# Ribose-5-phosphate isomerase: learning a binder edit by edit

The target is ribose-5-phosphate isomerase from Candidatus Nomurabacteria.

Target sequence: MLSKLEKLLNSMKIFIGTDHAGYVLKEKLMSSLKAQGYEIIDKGAYEYNEGDDYPDFVVPVAREVYKDPNNVKGIILGATGEGEAITANKFPHIRAVAYYGQSKCIVDDEADIIVRSRQHNNTNILSLGARYLTEETMMKAVDLWLNTPFSEGERHIRRLGKIDQIRIND

Starting binder, the first reference: GMSKEELEKEIEKSESKLRKLLQKVKWYSKQAESSNPRKRRRSKAKVARNIKKARAEAEYLADLEAQLAAQ

Modelled complex:
């Protein structure tokens, strides 16, 4: 029973991708998450290539998350994470959050952006700015993101539903 | 009676739901150790609710698995 439940808890599929900027950090991330028991599926880059383009690695991750956006997660890396998040967010039902370090909250009761992105926005892709993160700070953010549940608050469900209804060409 | 394919899809759906419930139990169990009495109380309530849901889902999943094994 406990062994089966522990296996189930770690059964979530995680798709990972990066351009050259996150290549080294992606390898360290995958090694760590595999050691924790996660099912990690690598969408490249498979080799360091300074001339590569981040959309080529983001799109395959986003396609997999799009197939099951409430149960599958993606992690993408790039220099800042911003272009990668922009690319991923072109897909319906993708909720990508960029992370490249904590900023101070100027309102009381500061919220960790990673926690809020999960609790309120049900983010399913984490886009890491590899140029701004050490291995340690990256791993802390990833662990926090993977372990924070969506709150399922009515207002958050309603607001996410409005995002999902955005239509451009229909 | 569900077909083999229908049972397999329902099992996968149930496993995903149970995984999410277990994640909530784990998260709120940690929050229930807070020194803040209000946060501790709220978190304990969420643990209890999600354990109840997880037990019900686990029983449903076990039934589905038994049906599939009988195929």
């Amino acid at each position: 029973m406990l062994s089966k439940l522990e296996k189930l808890l770690n059964s979530m599929k995680i798709f990972i991708g990066t351009d050259h900027a996150g290549y080294v950090l992606k390898e360290k991330l995958m090694s760590s998450l595999k050691a924790q028991g996660y099912e990690i599926i690598d969408k490249g880059a498979y080799e360091y290539n300074e001339g590569d383009d981040y959309p080529d690695f983001v799109v395959p991750v986003a396609r997999e998350v799009y197939k099951d956006p409430n149960n599958v997660k993606g992690i993408i890396l790039g220099a800042t994470g911003e272009g990668e998040a922009i690319t991923a967010n072109k897909f319906p039902h993708i909720r990508a959050v960029a992370y490249y370090g904590q900023s101070k909250c100027i309102v009381d009761d500061e919220a960790d952006i990673i926690v809020r992105s999960r609790q309120h926005n049900n983010t399913n892709i984490l886009s890491l700015g590899a140029r701004y993160l050490t291995e340690e700070t990256m791993m802390k953010a990833v662990d926090l993101w993977l372990n924070t549940p969506f709150s399922e608050g009515e207002r958050h469900i309603r607001r996410l539903g409005k995002i999902d209804q955005i239509r451009i060409n229909d | 009676g569900m077909s083999k394919e229908e049972l397999e899809k329902e099992i996968e759906k149930s496993e995903s739901k149970l995984r999410k419930l277990l994640q909530k139990v784990k998260w709120y169990s940690k929050q229930a150790e807070s020194s803040n009495p209000r946060k501790r109380r709220r978190s304990k309530a969420k643990v209890a609710r999600n354990i109840k849901k997880a037990r019900a889902e686990a029983e449903y999943l076990a039934d589905l698995e038994a049906q599939l094994a009988a195929q």

Structures and outcomes alike are computed, not measured: each effect described here rests on how a structure prediction model rates the interface.

## Trial 1: tryptophan 27 to histidine

Q: On the binder's first helix, can a smaller, more polar ring replace Trp27?

A: No, the edit comes out far behind in the prediction, and the reference stays. Trp27 packs against the target's Val115, Leu144, Thr148 and Pro149. With His27 the model finds no dependable placement for the binder. Histidine probably offers too little nonpolar surface for this patch.

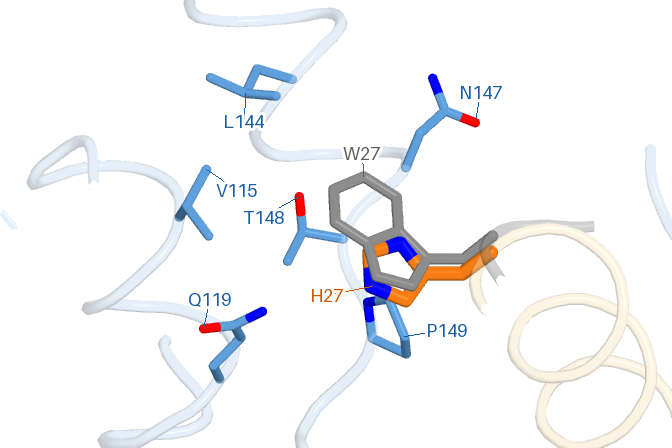
Tryptophan 27 to histidine, with the old side chain in gray, the new one in orange and target residues including Val115, Leu144 and Pro149 in blue. Here and below, any dashes link polar atoms that lie close in one sampled model; a bond that most other predictions lack is treated as absent in the text.

## Trial 2: glutamate 15 to alanine

Q: What happens when Glu15, also on helix 1, is cut back to a methyl group?

A: The edit comes out level with the reference in the prediction, and the reference is kept. Glu15 packs on the target's Leu8, while Ala15 hardly reaches it. A salt bridge from the binder's Glu65 to the target's Lys4 also disappears. Neither contact seems to carry much weight.

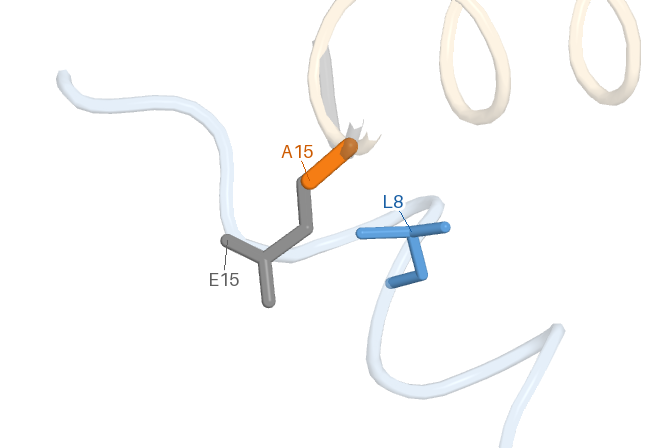
Glutamate 15 to alanine, near the target's Leu8.

## Trial 3: leucine 18 to isoleucine, leucine 22 to arginine, lysine 26 to isoleucine

Q: Can helix 1 take a reshaped side chain at 18, a charge at 22 and a nonpolar residue at 26, all at once?

A: The trio comes out far behind in the prediction and is dropped. In the reference, Leu18 packs on the target's Leu8, Leu22 packs on Leu5 and Leu9, and Lys26 makes only slight contact with Asn147. The edited binder has no reliable modelled placement. A charged arginine facing leucines is a plausible problem, but the trial cannot separate the three edits.

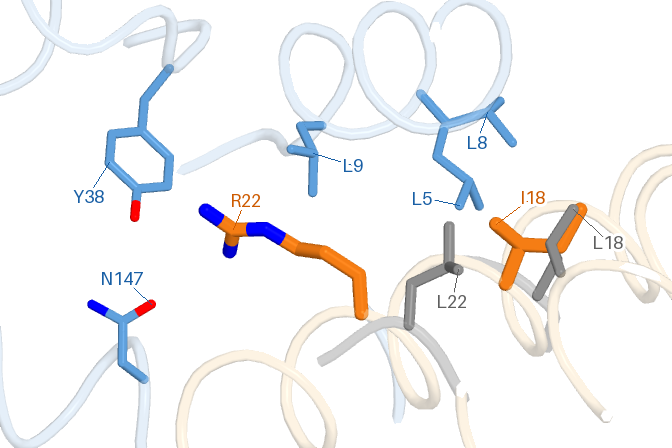
Leucine 22 to arginine and leucine 18 to isoleucine, with the target's Leu5, Leu8 and Leu9 among the residues drawn.

## Trial 4: serine 16 to aspartate, leucine 18 to methionine, glutamate 65 to tyrosine

Q: Do two edits on helix 1 and one on helix 2 improve matters together?

A: They come out even with the reference in the prediction, so it stays. Asp16 gains a hydrogen bond and packing with the target's Asn71, which Ser16 only grazes, but it also sits near Asp68, another negative charge. Met18 still packs on Leu8, and Tyr65 gives up Glu65's salt bridge with Lys4. Gains and losses may cancel.

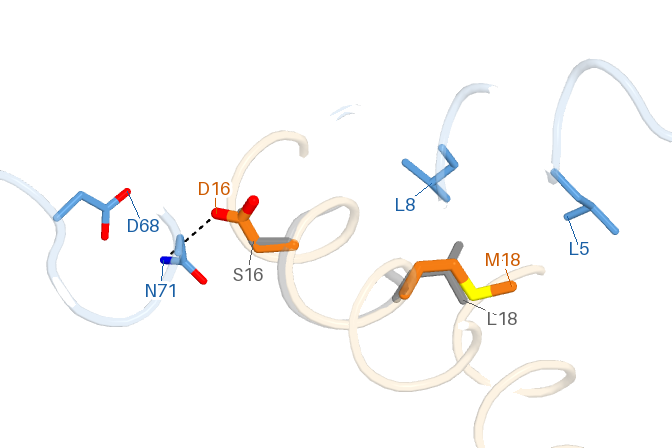
Serine 16 to aspartate and leucine 18 to methionine, beside the target's Leu8, Asp68 and Asn71.

## Trial 5: lysine 24 to tyrosine

Q: Can an aromatic ring stand in for Lys24 on helix 1?

A: It comes out behind in the prediction, and the reference is unchanged. Lys24 packs on the target's Pro149 and forms a salt bridge with Glu152. Tyr24 keeps the proline contact but, being uncharged, cannot keep the salt bridge, which likely accounts for the loss.

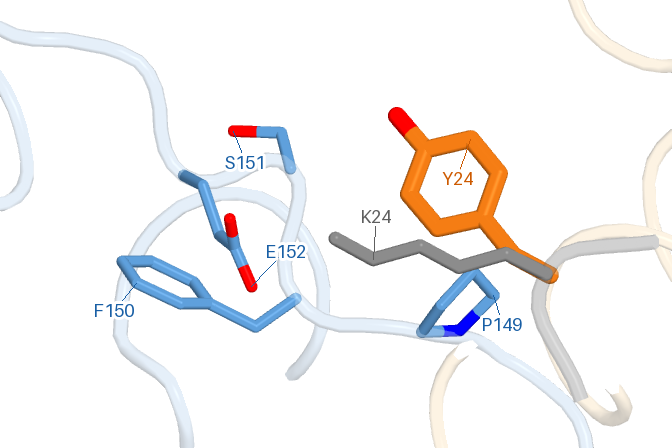
Lysine 24 to tyrosine, near the target's Pro149 and Glu152.

## Trial 6: glutamine 23 to tyrosine

Q: Does a larger side chain that can still hydrogen-bond suit position 23 on helix 1?

A: This edit falls behind in the prediction, so Gln23 remains. Gln23 hydrogen-bonds to the backbone of the target's Leu146. Tyr23 bonds to the backbone of Leu9 instead and packs on Leu9 and Asn147, while the binder's Lys26 gains a hydrogen bond to Asn147. The contact list looks fuller, so it does not explain the poorer result.

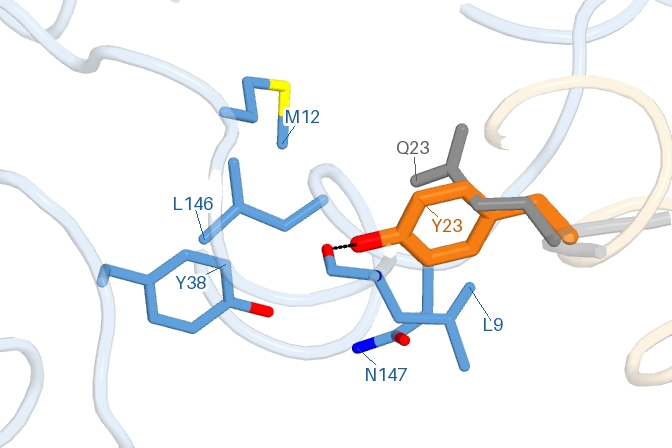
Glutamine 23 to tyrosine, with the target's Leu9, Leu146 and Asn147 among the residues drawn.

## Trial 7: glutamate 15 to valine

Q: Would a branched nonpolar residue at position 15 do more than glutamate?

A: It comes out about level in the prediction, and the reference holds. Val15 makes less of the target's Leu8 than Glu15 does. The binder's Lys26 gains a salt bridge with the target's Glu6, while its Glu65 loses the one with Lys4. As with alanine, position 15 appears tolerant.

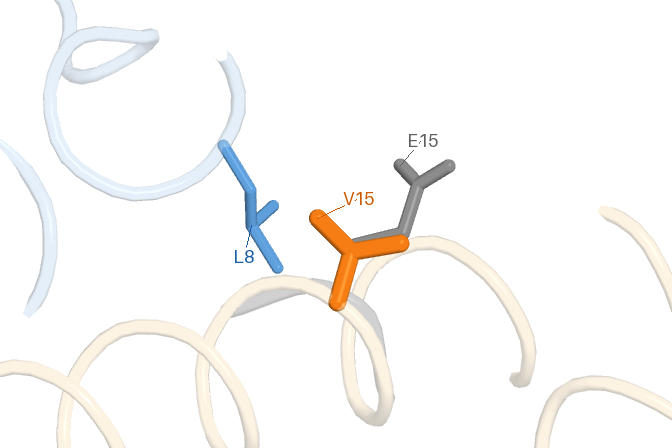
Glutamate 15 to valine, near the target's Leu8.

## Trial 8: serine 16 to asparagine

Q: What does a longer, uncharged polar side chain do at position 16?

A: It comes out ahead in the prediction, and the design with Asn16 becomes the new reference. Ser16 only grazes the target's loop residue Asn71, whereas Asn16 packs on it. The extra reach, without added charge near Asp68, probably helps.

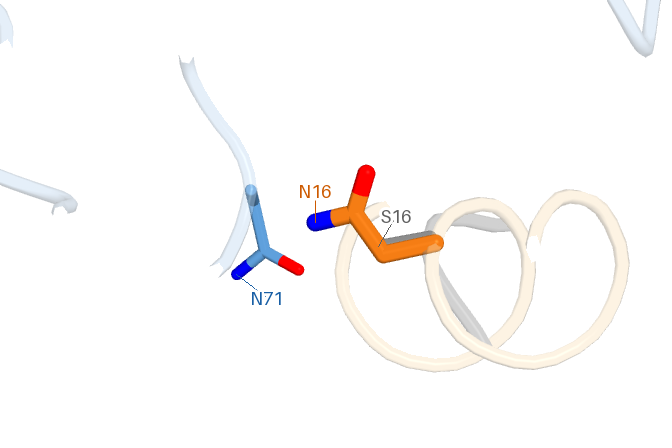
Serine 16 to asparagine, beside the target's Asn71.

## Trial 9: asparagine 16 to threonine, glutamine 23 to leucine, tryptophan 27 to leucine

Q: Can three helix 1 positions change together, two of them to leucine?

A: The set comes out far behind in the prediction, and the reference with Asn16 stays. There, Asn16 packs on the target's Asn71, Gln23 bonds to the backbone of Leu146 and packs on Asn147 and Pro149, and Trp27 fills its patch around Val115 and Leu144. The variant has no trustworthy modelled placement. Losing the large aromatic ring may matter most, though the edits are not separated.

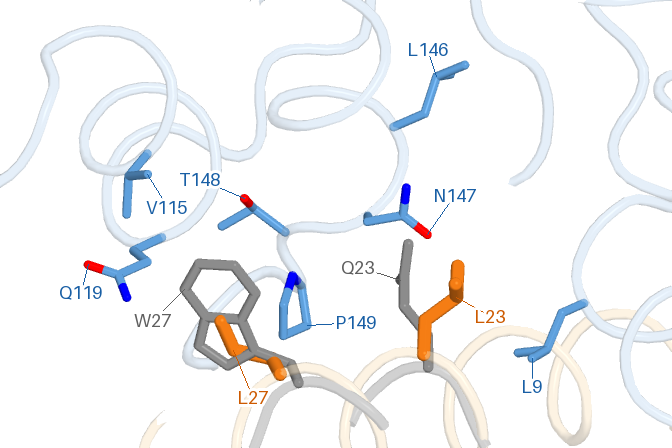
Glutamine 23 to leucine and tryptophan 27 to leucine, laid onto the earlier design's pose beside target residues including Val115, Leu146 and Pro149.

## Trial 10: lysine 20 to methionine

Q: Can Lys20 on helix 1 give up its charge but keep its length?

A: The edit comes out behind in the prediction and is not kept. Lys20 hydrogen-bonds to the target's Asn71 and to the backbone of Asn70. Met20 can do neither and packs on Glu152 instead. The binder's Arg19 also trades packing on Met12 for a hydrogen bond to the backbone of Leu8. Loss of Lys20's polar contacts is the likeliest reason.

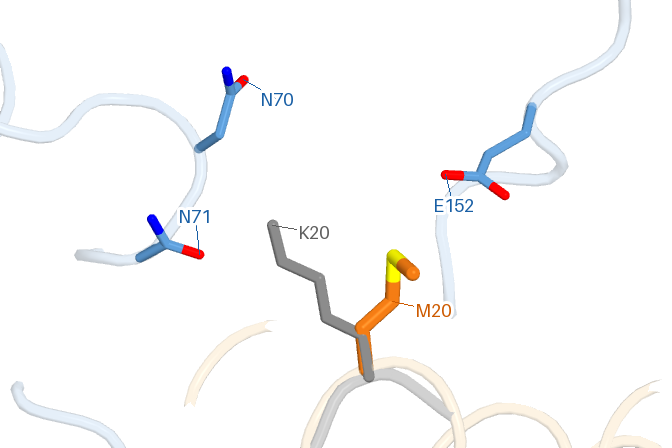
Lysine 20 to methionine, near the target's Asn70, Asn71 and Glu152.

## Trial 11: tryptophan 27 to threonine

Q: Is a small, partly polar side chain enough at position 27?

A: Threonine comes out far behind in the prediction, leaving Trp27 in the reference. The ring's packing on the target's Val115, Leu144, Thr148 and Pro149 has no substitute, and the binder again lacks a dependable placement. Threonine is probably too small to cover the patch.

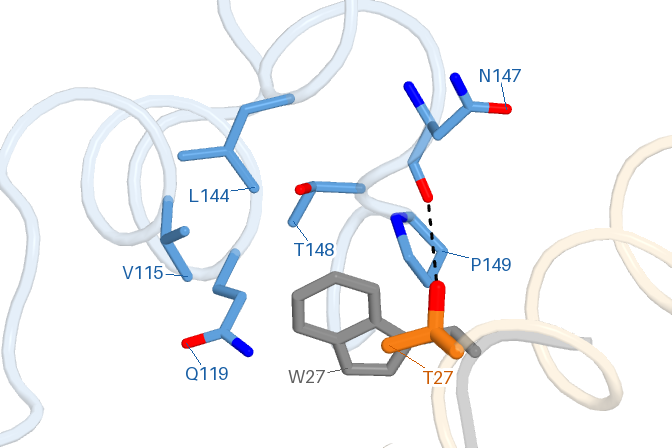
Tryptophan 27 to threonine, with the target's Val115, Leu144 and Pro149 among the residues drawn.

## Trial 12: arginine 19 to methionine, lysine 20 to arginine, glutamine 23 to tyrosine

Q: How does helix 1 fare with a neutral residue at 19, a different positive charge at 20 and an aromatic at 23?

A: The combination comes out far behind in the prediction, and the reference stands. Met19 keeps packing on the target's Leu8 but loses Leu9 and Met12. Arg20 keeps the hydrogen bond to Asn71 but not the one to Asn70's backbone. Tyr23 shifts its bond from Leu146's backbone to Leu9's. Lost contacts at 19 and 20 may add to the cost of Tyr23, which also lagged alone.

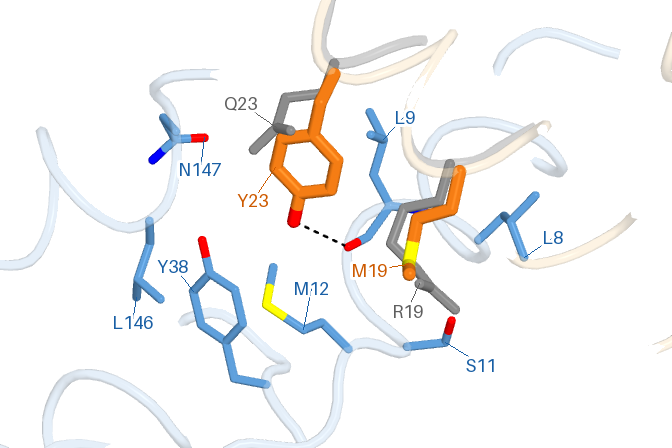
Glutamine 23 to tyrosine and arginine 19 to methionine, with the target's Leu8, Leu9 and Met12 among the residues drawn.

## Trial 13: glutamate 15 to lysine

Q: Does reversing the charge at position 15 matter?

A: It comes out about even in the prediction, so Glu15 stays. Both side chains make only marginal contact with the target's Leu8, which fits the small effect.

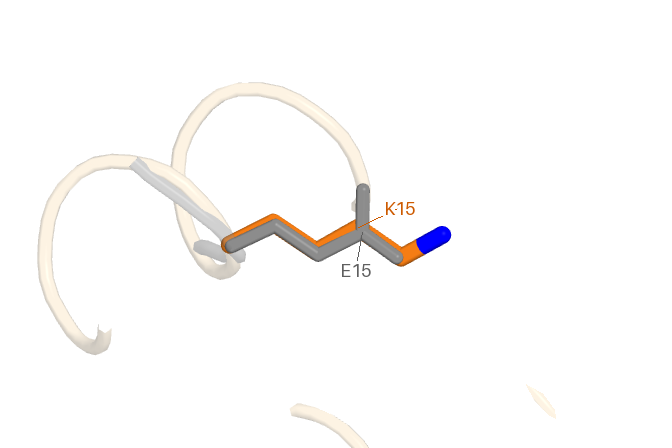
Glutamate 15 to lysine, with no target residue close enough to be drawn.

## Trial 14: glutamate 15 to isoleucine, arginine 19 to alanine, lysine 20 to arginine

Q: Can Arg19 be trimmed to alanine while its neighbors change too?

A: The trio comes out far behind in the prediction and is set aside. Arg19 packs on the target's Leu8, Leu9 and Met12, but Ala19 only brushes Leu9. Arg20 again loses the bond to Asn70's backbone, and Ile15 adds nothing over Glu15. The binder's Lys24 newly packs on Glu152. The shortened side chain at 19 is a likely contributor, not a proven one.

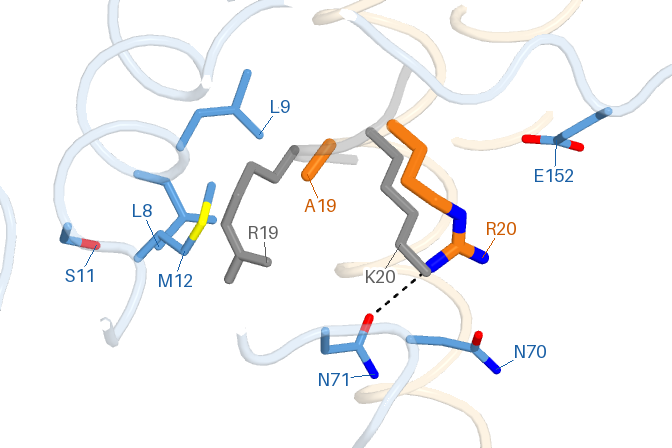
Arginine 19 to alanine and lysine 20 to arginine, near target residues including Leu8, Met12, Asn70 and Asn71.

## Trial 15: lysine 26 to arginine

Q: Does a bulkier positive side chain help at position 26?

A: It comes out level in the prediction, and Lys26 is retained. Lys26 hardly contacts the target's Leu9 and Asn147, whereas Arg26 packs on the first and hydrogen-bonds to the second. Those added contacts bring no predicted gain, and nothing in them shows why.

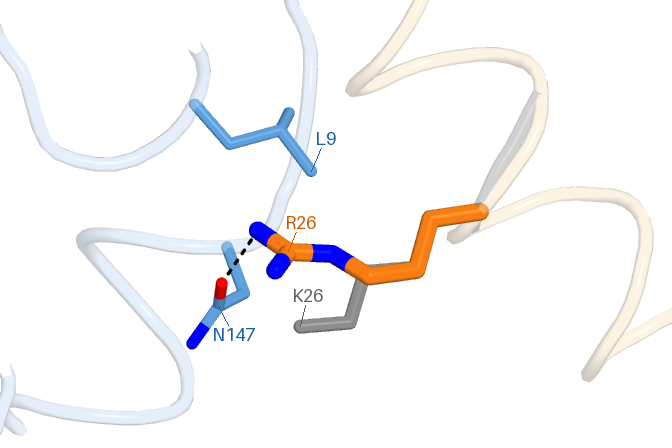
Lysine 26 to arginine, beside the target's Leu9 and Asn147.

## Trial 16: glutamate 15 to aspartate, arginine 19 to lysine, lysine 24 to glutamate

Q: What if 15 and 19 keep their charges in new side chains while 24 reverses its own?

A: The result is far behind in the prediction, and the reference survives. Glu24 still packs on the target's Pro149 but now faces Glu152, replacing a salt bridge with repulsion. Lys19 gives up Leu8 and Leu9, and Asp15 has no steady contact. The whole binder shifts, and Asn16 leaves Asn71 for Asp68 and Val72. The charge clash is a reasonable suspect among three edits.

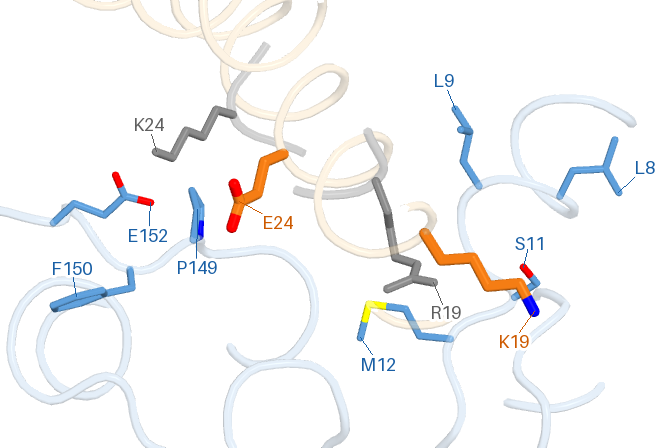
Arginine 19 to lysine and lysine 24 to glutamate, with the target's Leu8, Met12, Pro149 and Glu152 among the residues drawn.

## Trial 17: glutamate 12 to tyrosine, glutamate 15 to lysine, glutamine 23 to isoleucine

Q: Can helix 1 shed two negative charges and gain a nonpolar side chain at 23?

A: The trio comes out ahead in the prediction and becomes the reference. Glu12 sits near the target's Asp68, a like charge, while Tyr12 hydrogen-bonds to it. Lys15 packs on Leu8 and Ser11. Ile23 gives up the bond to Leu146's backbone, keeps Asn147 and Pro149, and adds Leu5. Relief of repulsion at 12 may help, but the credit is shared.

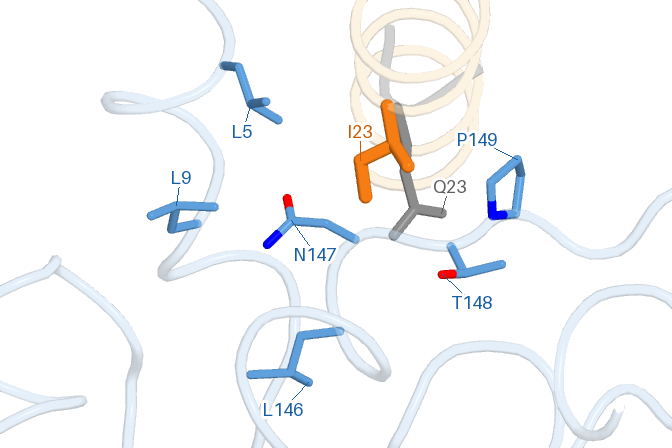
Glutamine 23 to isoleucine, with the target's Leu5, Asn147 and Pro149 among the residues drawn.

## Trial 18: tyrosine 12 to tryptophan

Q: Would a larger aromatic serve position 12 better than tyrosine?

A: Tryptophan comes out behind in the prediction, so Tyr12 stays. Tyr12's hydrogen bond to the target's Asp68 is lost, and Trp12 packs on Ser11 instead. The missing polar contact is the probable reason.

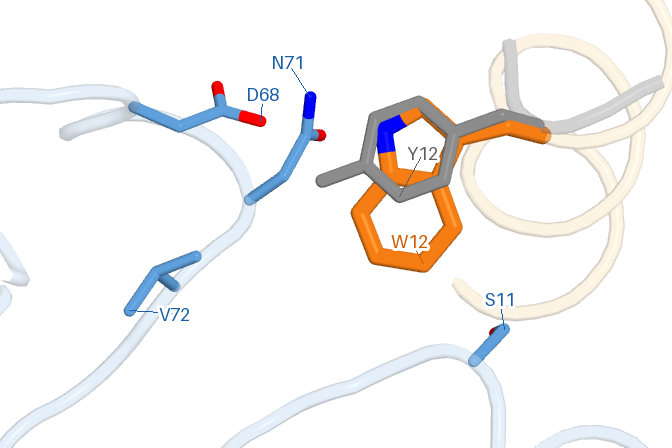
Tyrosine 12 to tryptophan, near the target's Ser11 and Asp68.

## The overall best

The design from trial 17 is the overall best, far ahead of the start in the prediction. It carries Tyr12, Lys15, Asn16 and Ile23.

Final binder: GMSKEELEKEIYKSKNKLRKLLIKVKWYSKQAESSNPRKRRRSKAKVARNIKKARAEAEYLADLEAQLAAQ

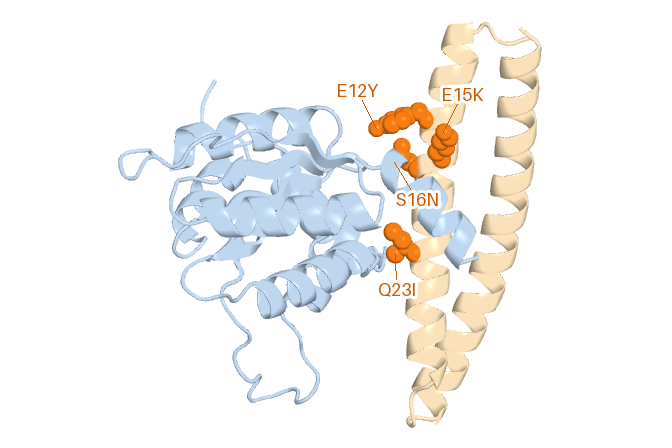
The whole final complex, with the target in pale blue, the binder in pale orange and the side chains that differ from the start as orange spheres.

## What this target wants from a binder

The predictions favor one helix that pairs a nonpolar face with well-placed polar contacts. Position 27 is the clearest anchor: keep tryptophan against Val115, Leu144, Thr148 and Pro149, since histidine and threonine each fail badly alone. Leucines at 18 and 22 suit the target's leucines, though their replacements were never tested singly. At 23, isoleucine belongs to the best design, while tyrosine lags.

Around that core, position 24 wants a positive charge for Glu152, and position 20 wants lysine for Asn70 and Asn71. Arginine at 19 looks valuable, but only combined edits tested it. Asparagine at 16 reaches Asn71, and tyrosine at 12 is favored over tryptophan near Asp68. Positions 15 and 26 tolerate the single changes tried, so they deserve less attention.

Avoid shrinking the aromatic anchor, and be wary of negative charge near Asp68 or Glu152. Extra contacts alone are no guarantee of a better prediction, as positions 23 and 26 show.